# Side-chain swaps in an antibody Fv designed against a DUF2783 protein

The target was a DUF2783 domain-containing protein from Hyphomicrobiales: MQTTIRNPVSPDQLTLLQQVFDETCAQHQIDKASPDGEALAIILVHSLQKGLGDREKLEALAQILAENR

The starting binder was an antibody Fv: VH: EVQLVQSGAEVKKPGESLKISCKGSGYSSNILWIGWVRQMPGKGLEWMGIINSLVDFTRYSPSFQGQVTISADKSITTAYLQWSSLKASDTAMYYCARLRRLGITGIPDLWGQGTLVTVSS VL: DIVMTQTPLSSPVTLGQPASISCRSSQSLLYSDGKNYLSWLQQRPGQPPRLLIYEASNRASGVPDRFSGSGAGTDFTLKISRVEAEDVGVYYCMQGYSAPPTFGGGTKVEIK

Backbone model:
Amino acid sequence: MQTTIRNPVSPDQLTLLQQVFDETCAQHQIDKASPDGEALAIILVHSLQKGLGDREKLEALAQILAENR
Amino acid sequence: EVQLVQSGAEVKKPGESLKISCKGSGYSSNILWIGWVRQMPGKGLEWMGIINSLVDFTRYSPSFQGQVTISADKSITTAYLQWSSLKASDTAMYYCARLRRLGITGIPDLWGQGTLVTVSS
Amino acid sequence: DIVMTQTPLSSPVTLGQPASISCRSSQSLLYSDGKNYLSWLQQRPGQPPRLLIYEASNRASGVPDRFSGSGAGTDFTLKISRVEAEDVGVYYCMQGYSAPPTFGGGTKVEIK
Repeated sequence: MQTTIRNPVSPDQLTLLQQVFDETCAQHQIDKASPDGEALAIILVHSLQKGLGDREKLEALAQILAENR
Repeated sequence: EVQLVQSGAEVKKPGESLKISCKGSGYSSNILWIGWVRQMPGKGLEWMGIINSLVDFTRYSPSFQGQVTISADKSITTAYLQWSSLKASDTAMYYCARLRRLGITGIPDLWGQGTLVTVSS
Repeated sequence: DIVMTQTPLSSPVTLGQPASISCRSSQSLLYSDGKNYLSWLQQRPGQPPRLLIYEASNRASGVPDRFSGSGAGTDFTLKISRVEAEDVGVYYCMQGYSAPPTFGGGTKVEIK
């Protein structure tokens, strides 16, 4: 996970975000170092900071974003 | 097959509000990233900003931050561009475009037909 | 923001002759994946823009092979090998490296 976090994110939230990001990239063959990988990370951080903080919702969001790239 | 259809031309007076739309249609529901582009008469293209409607994520170009509002309604695959108080200098053609590659680093591979906005006293 | 500079501003050409358009970015568009995130658009008179080239050198679907893109880093070129009447219009480069995207100033291709 290589994005800069400006709002407080708990260690548990950061771990969850990393897991969802890693799983989604693996499932969809997204190179984490690509623009798609960076964009996915930015959007997931944004969503977490806006209160979308449970695993199931983050996973669903990540899946939709990856499928519609 | 997939299209972006914009709302019709507008003739307005300075001080009036306006909201124009860009609706995705066709068989695809993968229009999540929309950008808005201004073209003033006889001038080049300028990005105004982008939106991801799924997460309500917007990024404005600096000169348009605070000048317009970009919004979306995911349920009808529609993005909007709106002004609270039009100026004569807002007279321009406005295009919407779909951005691929998760949008942020996007490729504008689909364009709306344009909406001409004329603001004159 | 990344500034995109195009030259020339106007390119009058004789039908059947080549045209060449330059675009320079204020910073490298080469991403860590080895690709250059530079697009070229065509805008025919009275029409919306149309994507011609993405990732510096890939032709979009339906674009004739007389259009070619080249370059890397900060310097990019669009070439039209044999200009046809339908190629009249304004051509824009655009960076897709960082949001928001930014356009070059445009190059008008016209028949003399």

The site was largely helical, with a hydrophobic patch formed by target Ile42, Ile43, Leu61, Ile64 and Leu65 beside His46. It was flanked by the stretch from Ala33 to Glu38, which included the acidic Asp36, and by the C-terminal Asn68 and Arg69.

Binder residues are labelled heavy or light and numbered sequentially along each chain. None of the designs was made or assayed, so all structures and binding effects are predictions. Each trial was compared with the baseline, the best design up to that point.

## 1. Heavy Ile104Trp/light Tyr31Phe

Heavy Ile104 lay against target Ile42, while light Tyr31 covered target Ser34, Pro35 and Glu38 and hydrogen-bonded to Glu38. Swapping them for tryptophan and phenylalanine gave a predicted loss. The variant could not be placed reliably on the target. Removal of the hydrogen-bonding hydroxyl, the bulk of the indole, or both may have been responsible.

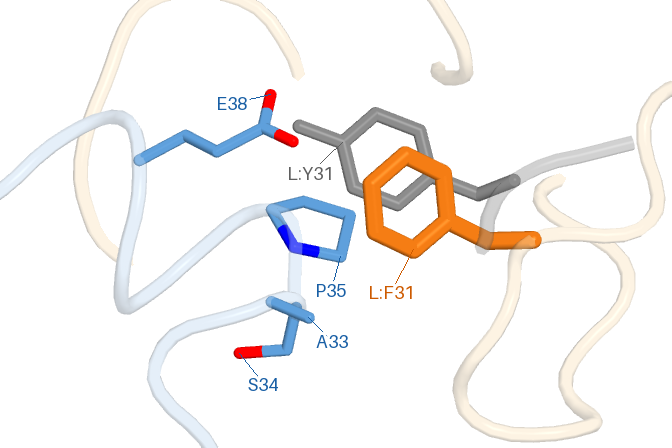
Light Tyr31Phe beside target Ala33, Ser34, Pro35 and Glu38, with the old side chain gray, the new one orange and target residues blue. These views use one predicted model apiece and draw its polar contacts as dashes; some don't hold up in repeat predictions, and the text doesn't count them.

## 2. Heavy Val55Ile/Thr105Ser

This trial added a methyl group at heavy Val55, which touched target Ile43, His46 and Leu61, and removed one from heavy Thr105, which touched target Pro35. Predicted affinity decreased. No dependable model of the complex emerged, leaving crowding at the first position and lost packing at the second as conjectures.

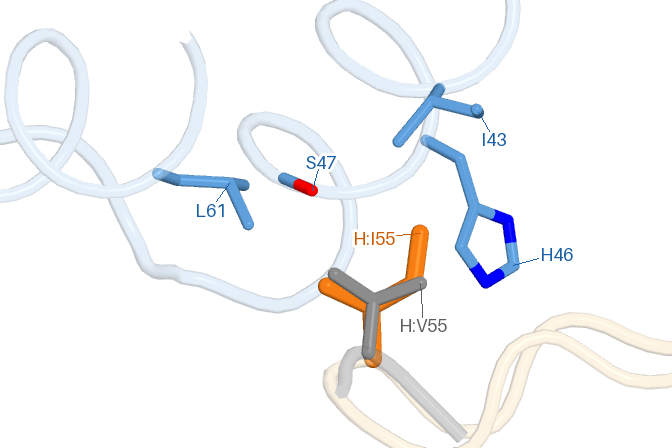
Heavy Val55Ile among target Ile43, His46, Ser47 and Leu61.

## 3. Heavy Trp33Tyr/Phe57Gln

Heavy Trp33 rested on target Ile43, and heavy Phe57 spanned target Ile42, Ile43 and His46. Their replacement by tyrosine and glutamine was predicted to be damaging, and the binding mode became uncertain. A smaller ring and a polar amide probably covered this hydrophobic surface less well.

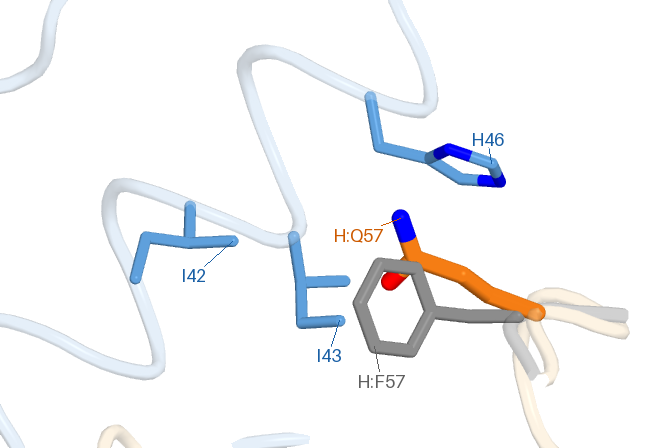
Heavy Phe57Gln laid onto the baseline pose, with target Ile42, Ile43 and His46.

## 4. Heavy Asp56Gln/Leu102His

Glutamine replaced heavy Asp56, which only grazed target His46, and histidine replaced heavy Leu102, which contacted target Asp36, Leu40, Leu65 and Arg69. The result was a predicted loss, with no trustworthy bound structure. A rigid, polar ring may have fitted the leucine's space poorly, although the removed charge could also have mattered.

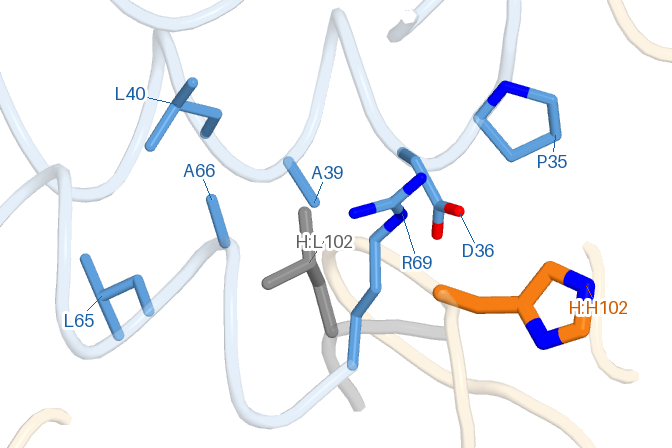
Heavy Leu102His laid onto the baseline pose, near target Asp36, Leu40, Leu65 and Arg69.

## 5. Heavy Val55His/light Asp33Phe

Heavy Val55, seated among target Ile43, His46 and Leu61, became histidine, and light Asp33, next to target Ser34, became phenylalanine. Predicted affinity fell, and the new contacts could not be assigned. As in trial 2, heavy position 55 may have lacked room for anything larger than valine, but neither trial isolated it.

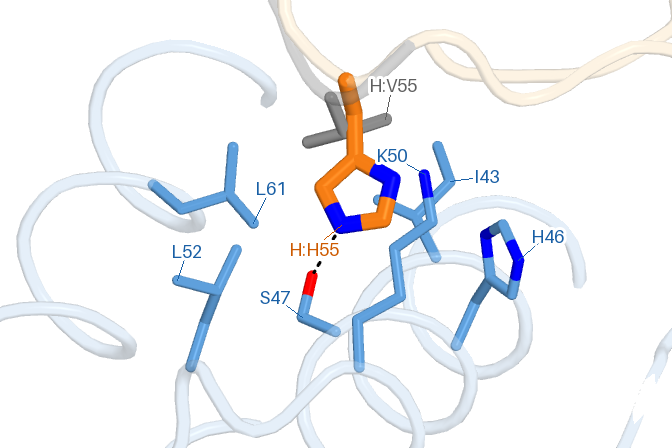
Heavy Val55His with surrounding target residues, including Ile43, His46 and Leu61.

## 6. Heavy Leu102Gly/Ile104Leu

In CDR-H3, heavy Leu102 gave up the side chain that met target Asp36, Leu40, Leu65 and Arg69, while heavy Ile104, against target Ile42, became leucine. The pair was predicted to be advantageous and replaced the starting design as the baseline.

The backbone of heavy Gly102 hydrogen-bonded to target Asp36, and heavy Leu104 kept the contact with target Ile42. Elsewhere, heavy Asn30 parted from target Asn68. Glycine's small size and flexibility may have let the loop approach the aspartate, although the leucine's share of the gain remained unknown.

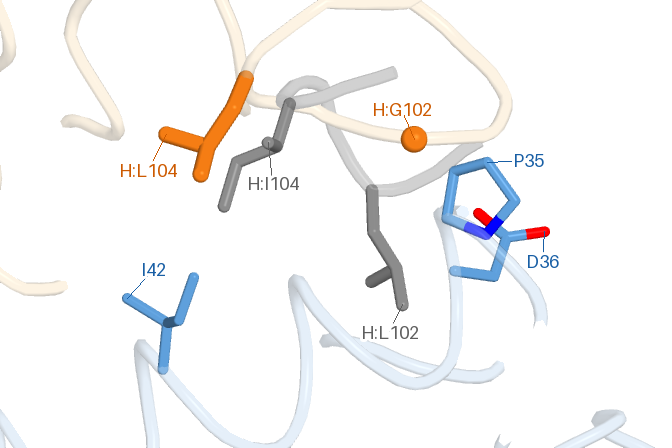
Heavy Leu102Gly/Ile104Leu near target Pro35, Asp36 and Ile42, with the old binder laid onto the new pose.

## 7. Heavy Leu32Ile/light Ala60Phe

In this baseline, heavy Leu32 touched target Leu65 and Asn68, whereas light Ala60 made no persistent target contact. Swapping in isoleucine and phenylalanine brought a predicted gain, and both were carried forward. Heavy Ile32 touched only target Asn68, heavy Asn30 regained its contact with that residue, and light Phe60 stayed off the target. These small shifts did not clearly explain the gain.

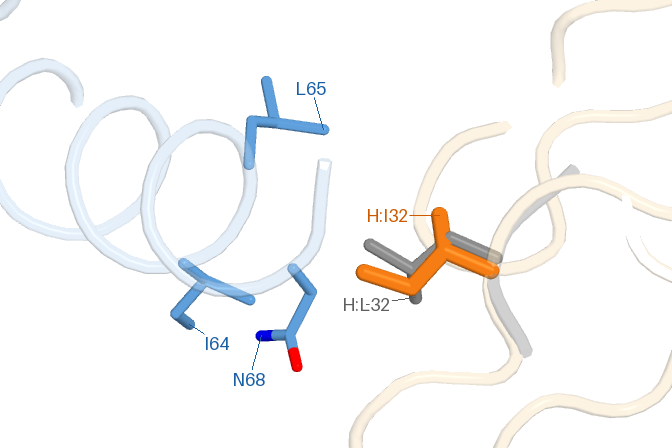
Heavy Leu32Ile beside target Ile64, Leu65 and Asn68.

## 8. Heavy Asp56Ala/Gly102Ile

Heavy Asp56, which brushed target His46 and Lys50, was shortened to alanine, and heavy Gly102, bonded through its backbone to target Asp36, became isoleucine. Predicted affinity decreased sharply, and no reliable complex was obtained. A β-branched side chain plausibly obstructed the loop's approach, though the alanine may have contributed.

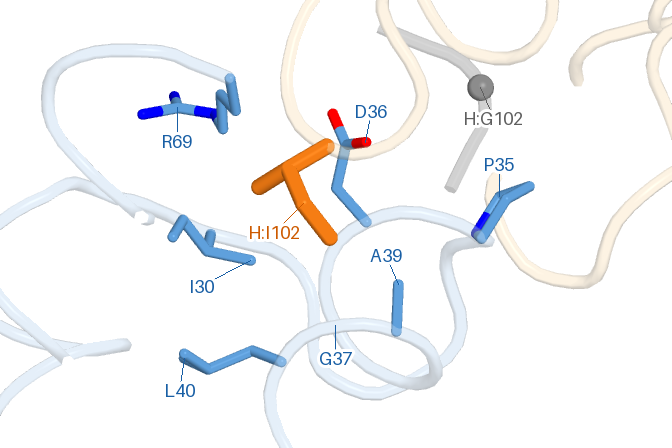
Heavy Gly102Ile laid onto the baseline pose, near target Pro35, Asp36, Ala39 and Leu40.

## 9. Light Tyr31His

Light Tyr31, which lay over target Ser34, Pro35 and Glu38 and hydrogen-bonded to the glutamate, was swapped for histidine. Predicted affinity increased, and the variant became the baseline.

Light His31 kept the contacts with target Ser34 and Pro35 and the bond to Glu38, and added a hydrogen bond to the backbone of target Ala33. The compact imidazole, with its two ring nitrogens, appeared well suited to bridging these partners. The gain came despite lost hydrogen bonds from light Ser32 to target Ala33 and from heavy Gly103 to target Asp36, and the separation of heavy Leu104 from target Ile42.

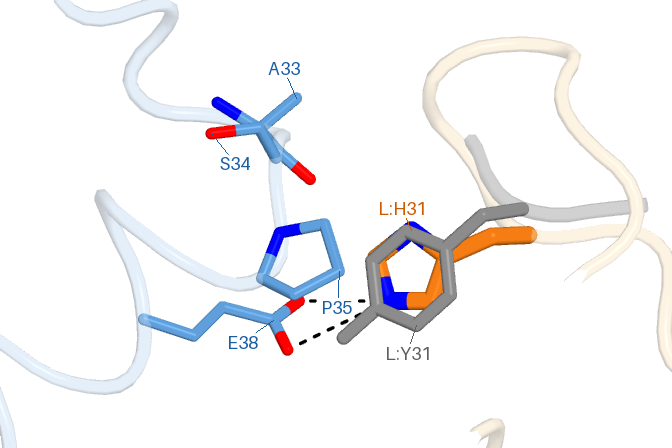
Light Tyr31His with target Ala33, Ser34, Pro35 and Glu38.

## 10. Heavy Ile32Leu/Ser53Pro

Heavy Ile32, against target Asn68, reverted to leucine, while heavy Ser53, which had no regular target partner, became proline. The combination was predicted to be damaging. Heavy Leu32 reached target Leu65 as well as Asn68, but heavy Asn52 lost target Ile43, and heavy Leu54 lost target Ile64 and Leu65. Because these losses flanked the proline, distortion of CDR-H2 seemed a likely cause.

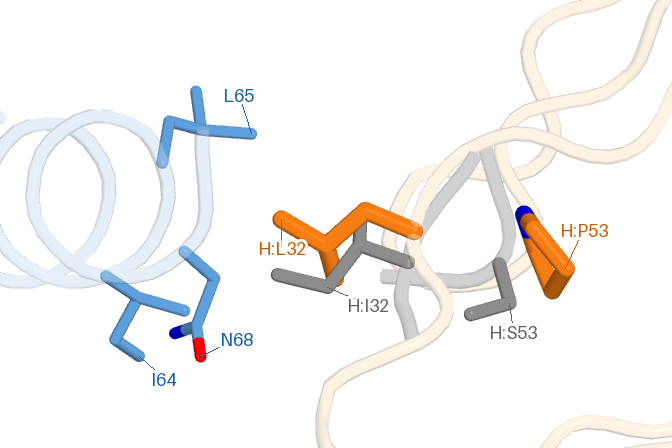
Heavy Ile32Leu/Ser53Pro with target Ile64, Leu65 and Asn68.

## 11. Heavy Ile32Leu/Gly102Ile

Leucine replaced heavy Ile32 beside target Asn68, and isoleucine replaced heavy Gly102, the hydrogen-bond partner of target Asp36. A large predicted loss followed, with the binder's placement unresolved. The resemblance to trial 8 suggested that their shared isoleucine was poorly accommodated, though it was never tried alone.

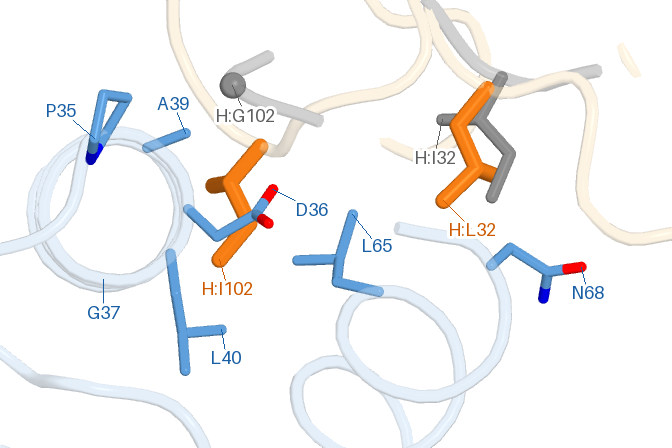
Heavy Ile32Leu/Gly102Ile laid onto the baseline pose, near target Asp36, Leu40, Leu65 and Asn68.

## 12. Light His31Gly

This swap removed the ring of light His31, which linked target Ala33 and Glu38 and leaned on target Ser34 and Pro35. Predicted affinity dropped steeply. The glycine retained only a glancing contact with target Pro35. With no accompanying swap, the result implied that the ring's packing and hydrogen bonds were an important anchor.

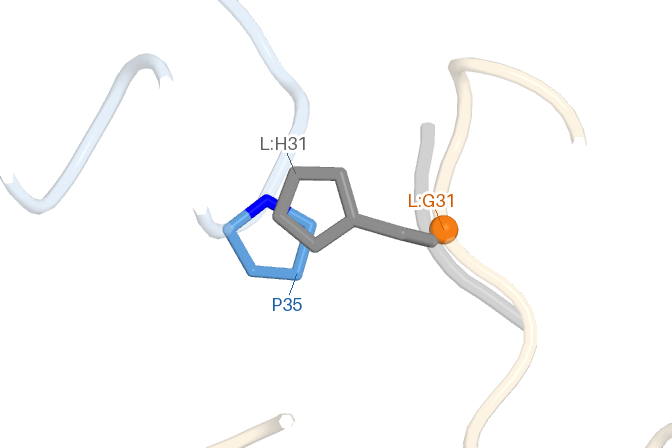
Light His31Gly near target Pro35, with the old binder laid onto the new pose.

## 13. Heavy Ile32Leu/Ile107Tyr

Heavy Ile32 touched target Asn68, whereas heavy Ile107 had no lasting target contact. Changing them to leucine and tyrosine was predicted to be severely damaging.

Heavy Leu32 still met target Asn68, and heavy Tyr107 found no stable partner. Heavy Gly103 gained a backbone hydrogen bond to target Asp36, and heavy Leu104 reached target Ala39. However, heavy Asn52 and Leu54 lost target Ile43 and Leu65, respectively, and heavy Arg100 lost its bond to the backbone of target Arg69. The tyrosine may have shifted CDR-H3 from its base.

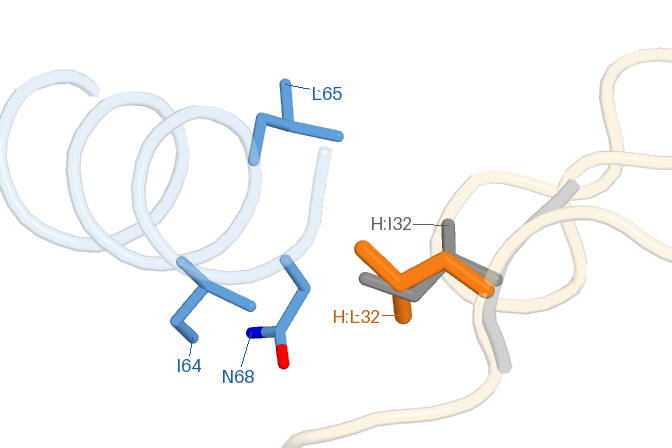
Heavy Ile32Leu beside target Ile64, Leu65 and Asn68.

## 14. Heavy Ser29Phe/Ile107Tyr

Heavy Ser29, whose backbone hydrogen-bonded to target Asn68, became phenylalanine, and the noncontacting heavy Ile107 became tyrosine. The predicted loss was large. Heavy Phe29 merely skimmed target Asn68, without the bond, and heavy Tyr107 remained outside the interface. Either ring could have disturbed the shape of its loop.

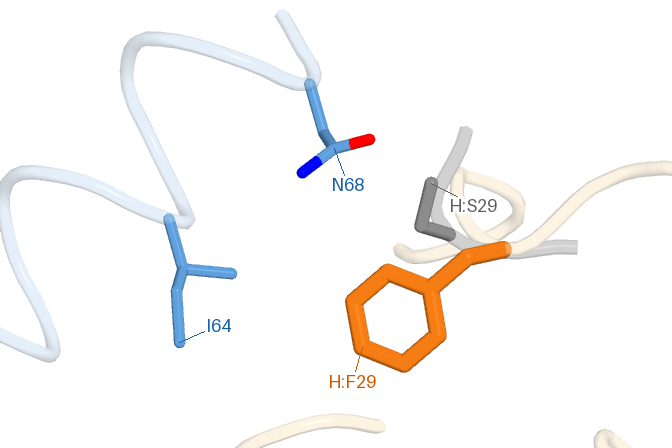
Heavy Ser29Phe near target Ile64 and Asn68.

## 15. Heavy Ser29Phe/Ser53Pro

Phenylalanine replaced heavy Ser29, with its backbone bond to target Asn68, and proline replaced heavy Ser53, which lay off the target. Predicted affinity decreased greatly.

Neither new residue engaged the target consistently. Heavy Ile31 picked up target Ile64 and Asn68, and heavy Leu104 regained target Ile42, but heavy Ile32 lost target Asn68. As in trial 10, heavy Leu54 lost target Ile64 and Leu65, consistent with proline reshaping CDR-H2.

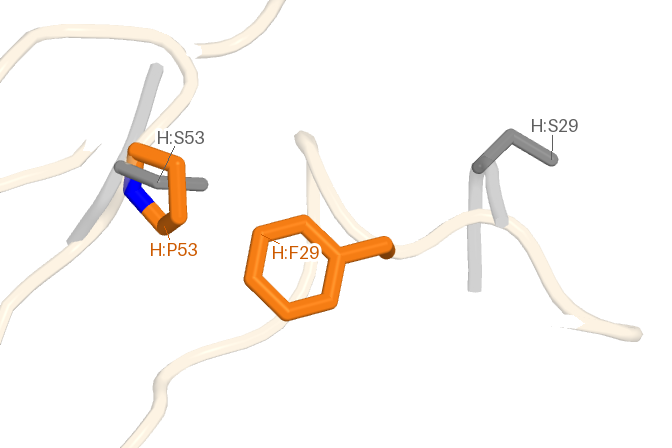
Heavy Ser29Phe/Ser53Pro, with the old binder laid onto the new pose and no target residue near enough to draw.

## The best design and what the target favored

The best design came from trial 9 and carried heavy Leu32Ile/Leu102Gly/Ile104Leu and light Tyr31His/Ala60Phe. It showed a large predicted gain over the start, and its interface was modelled with moderate confidence.

Its sequence was: VH: EVQLVQSGAEVKKPGESLKISCKGSGYSSNIIWIGWVRQMPGKGLEWMGIINSLVDFTRYSPSFQGQVTISADKSITTAYLQWSSLKASDTAMYYCARLRRGGLTGIPDLWGQGTLVTVSS VL: DIVMTQTPLSSPVTLGQPASISCRSSQSLLHSDGKNYLSWLQQRPGQPPRLLIYEASNRFSGVPDRFSGSGAGTDFTLKISRVEAEDVGVYYCMQGYSAPPTFGGGTKVEIK

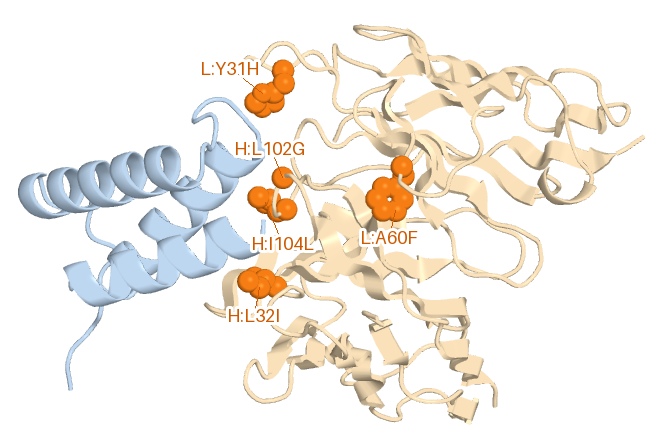
The final complex, with the target pale blue, the binder pale orange and side chains that differ from the start as orange spheres.

Along target Ala33 to Glu38, the predictions favored a compact, hydrogen-bonding ring at light position 31, where single swaps placed histidine above tyrosine and far above glycine. They also favored glycine at heavy position 102, presenting its backbone to target Asp36, though this and the remaining preferences rested on paired swaps or modelled contacts.

Over the hydrophobic patch, the favored design kept aromatic heavy Trp33 and Phe57 with aliphatic heavy Leu54 and Val55. At the target's C-terminus, heavy Ser29 and Ile32 met target Asn68, while heavy Arg100 and Arg101 hydrogen-bonded to the backbone of target Arg69.

The predictions disfavored designs with smaller, more polar replacements for the two aromatics, larger side chains at heavy positions 55 and 102, aromatic rings at heavy 29, 104 and 107, or proline at heavy 53. Overall, they favored a closely fitted hydrophobic centre with hydrogen bonds on both flanks.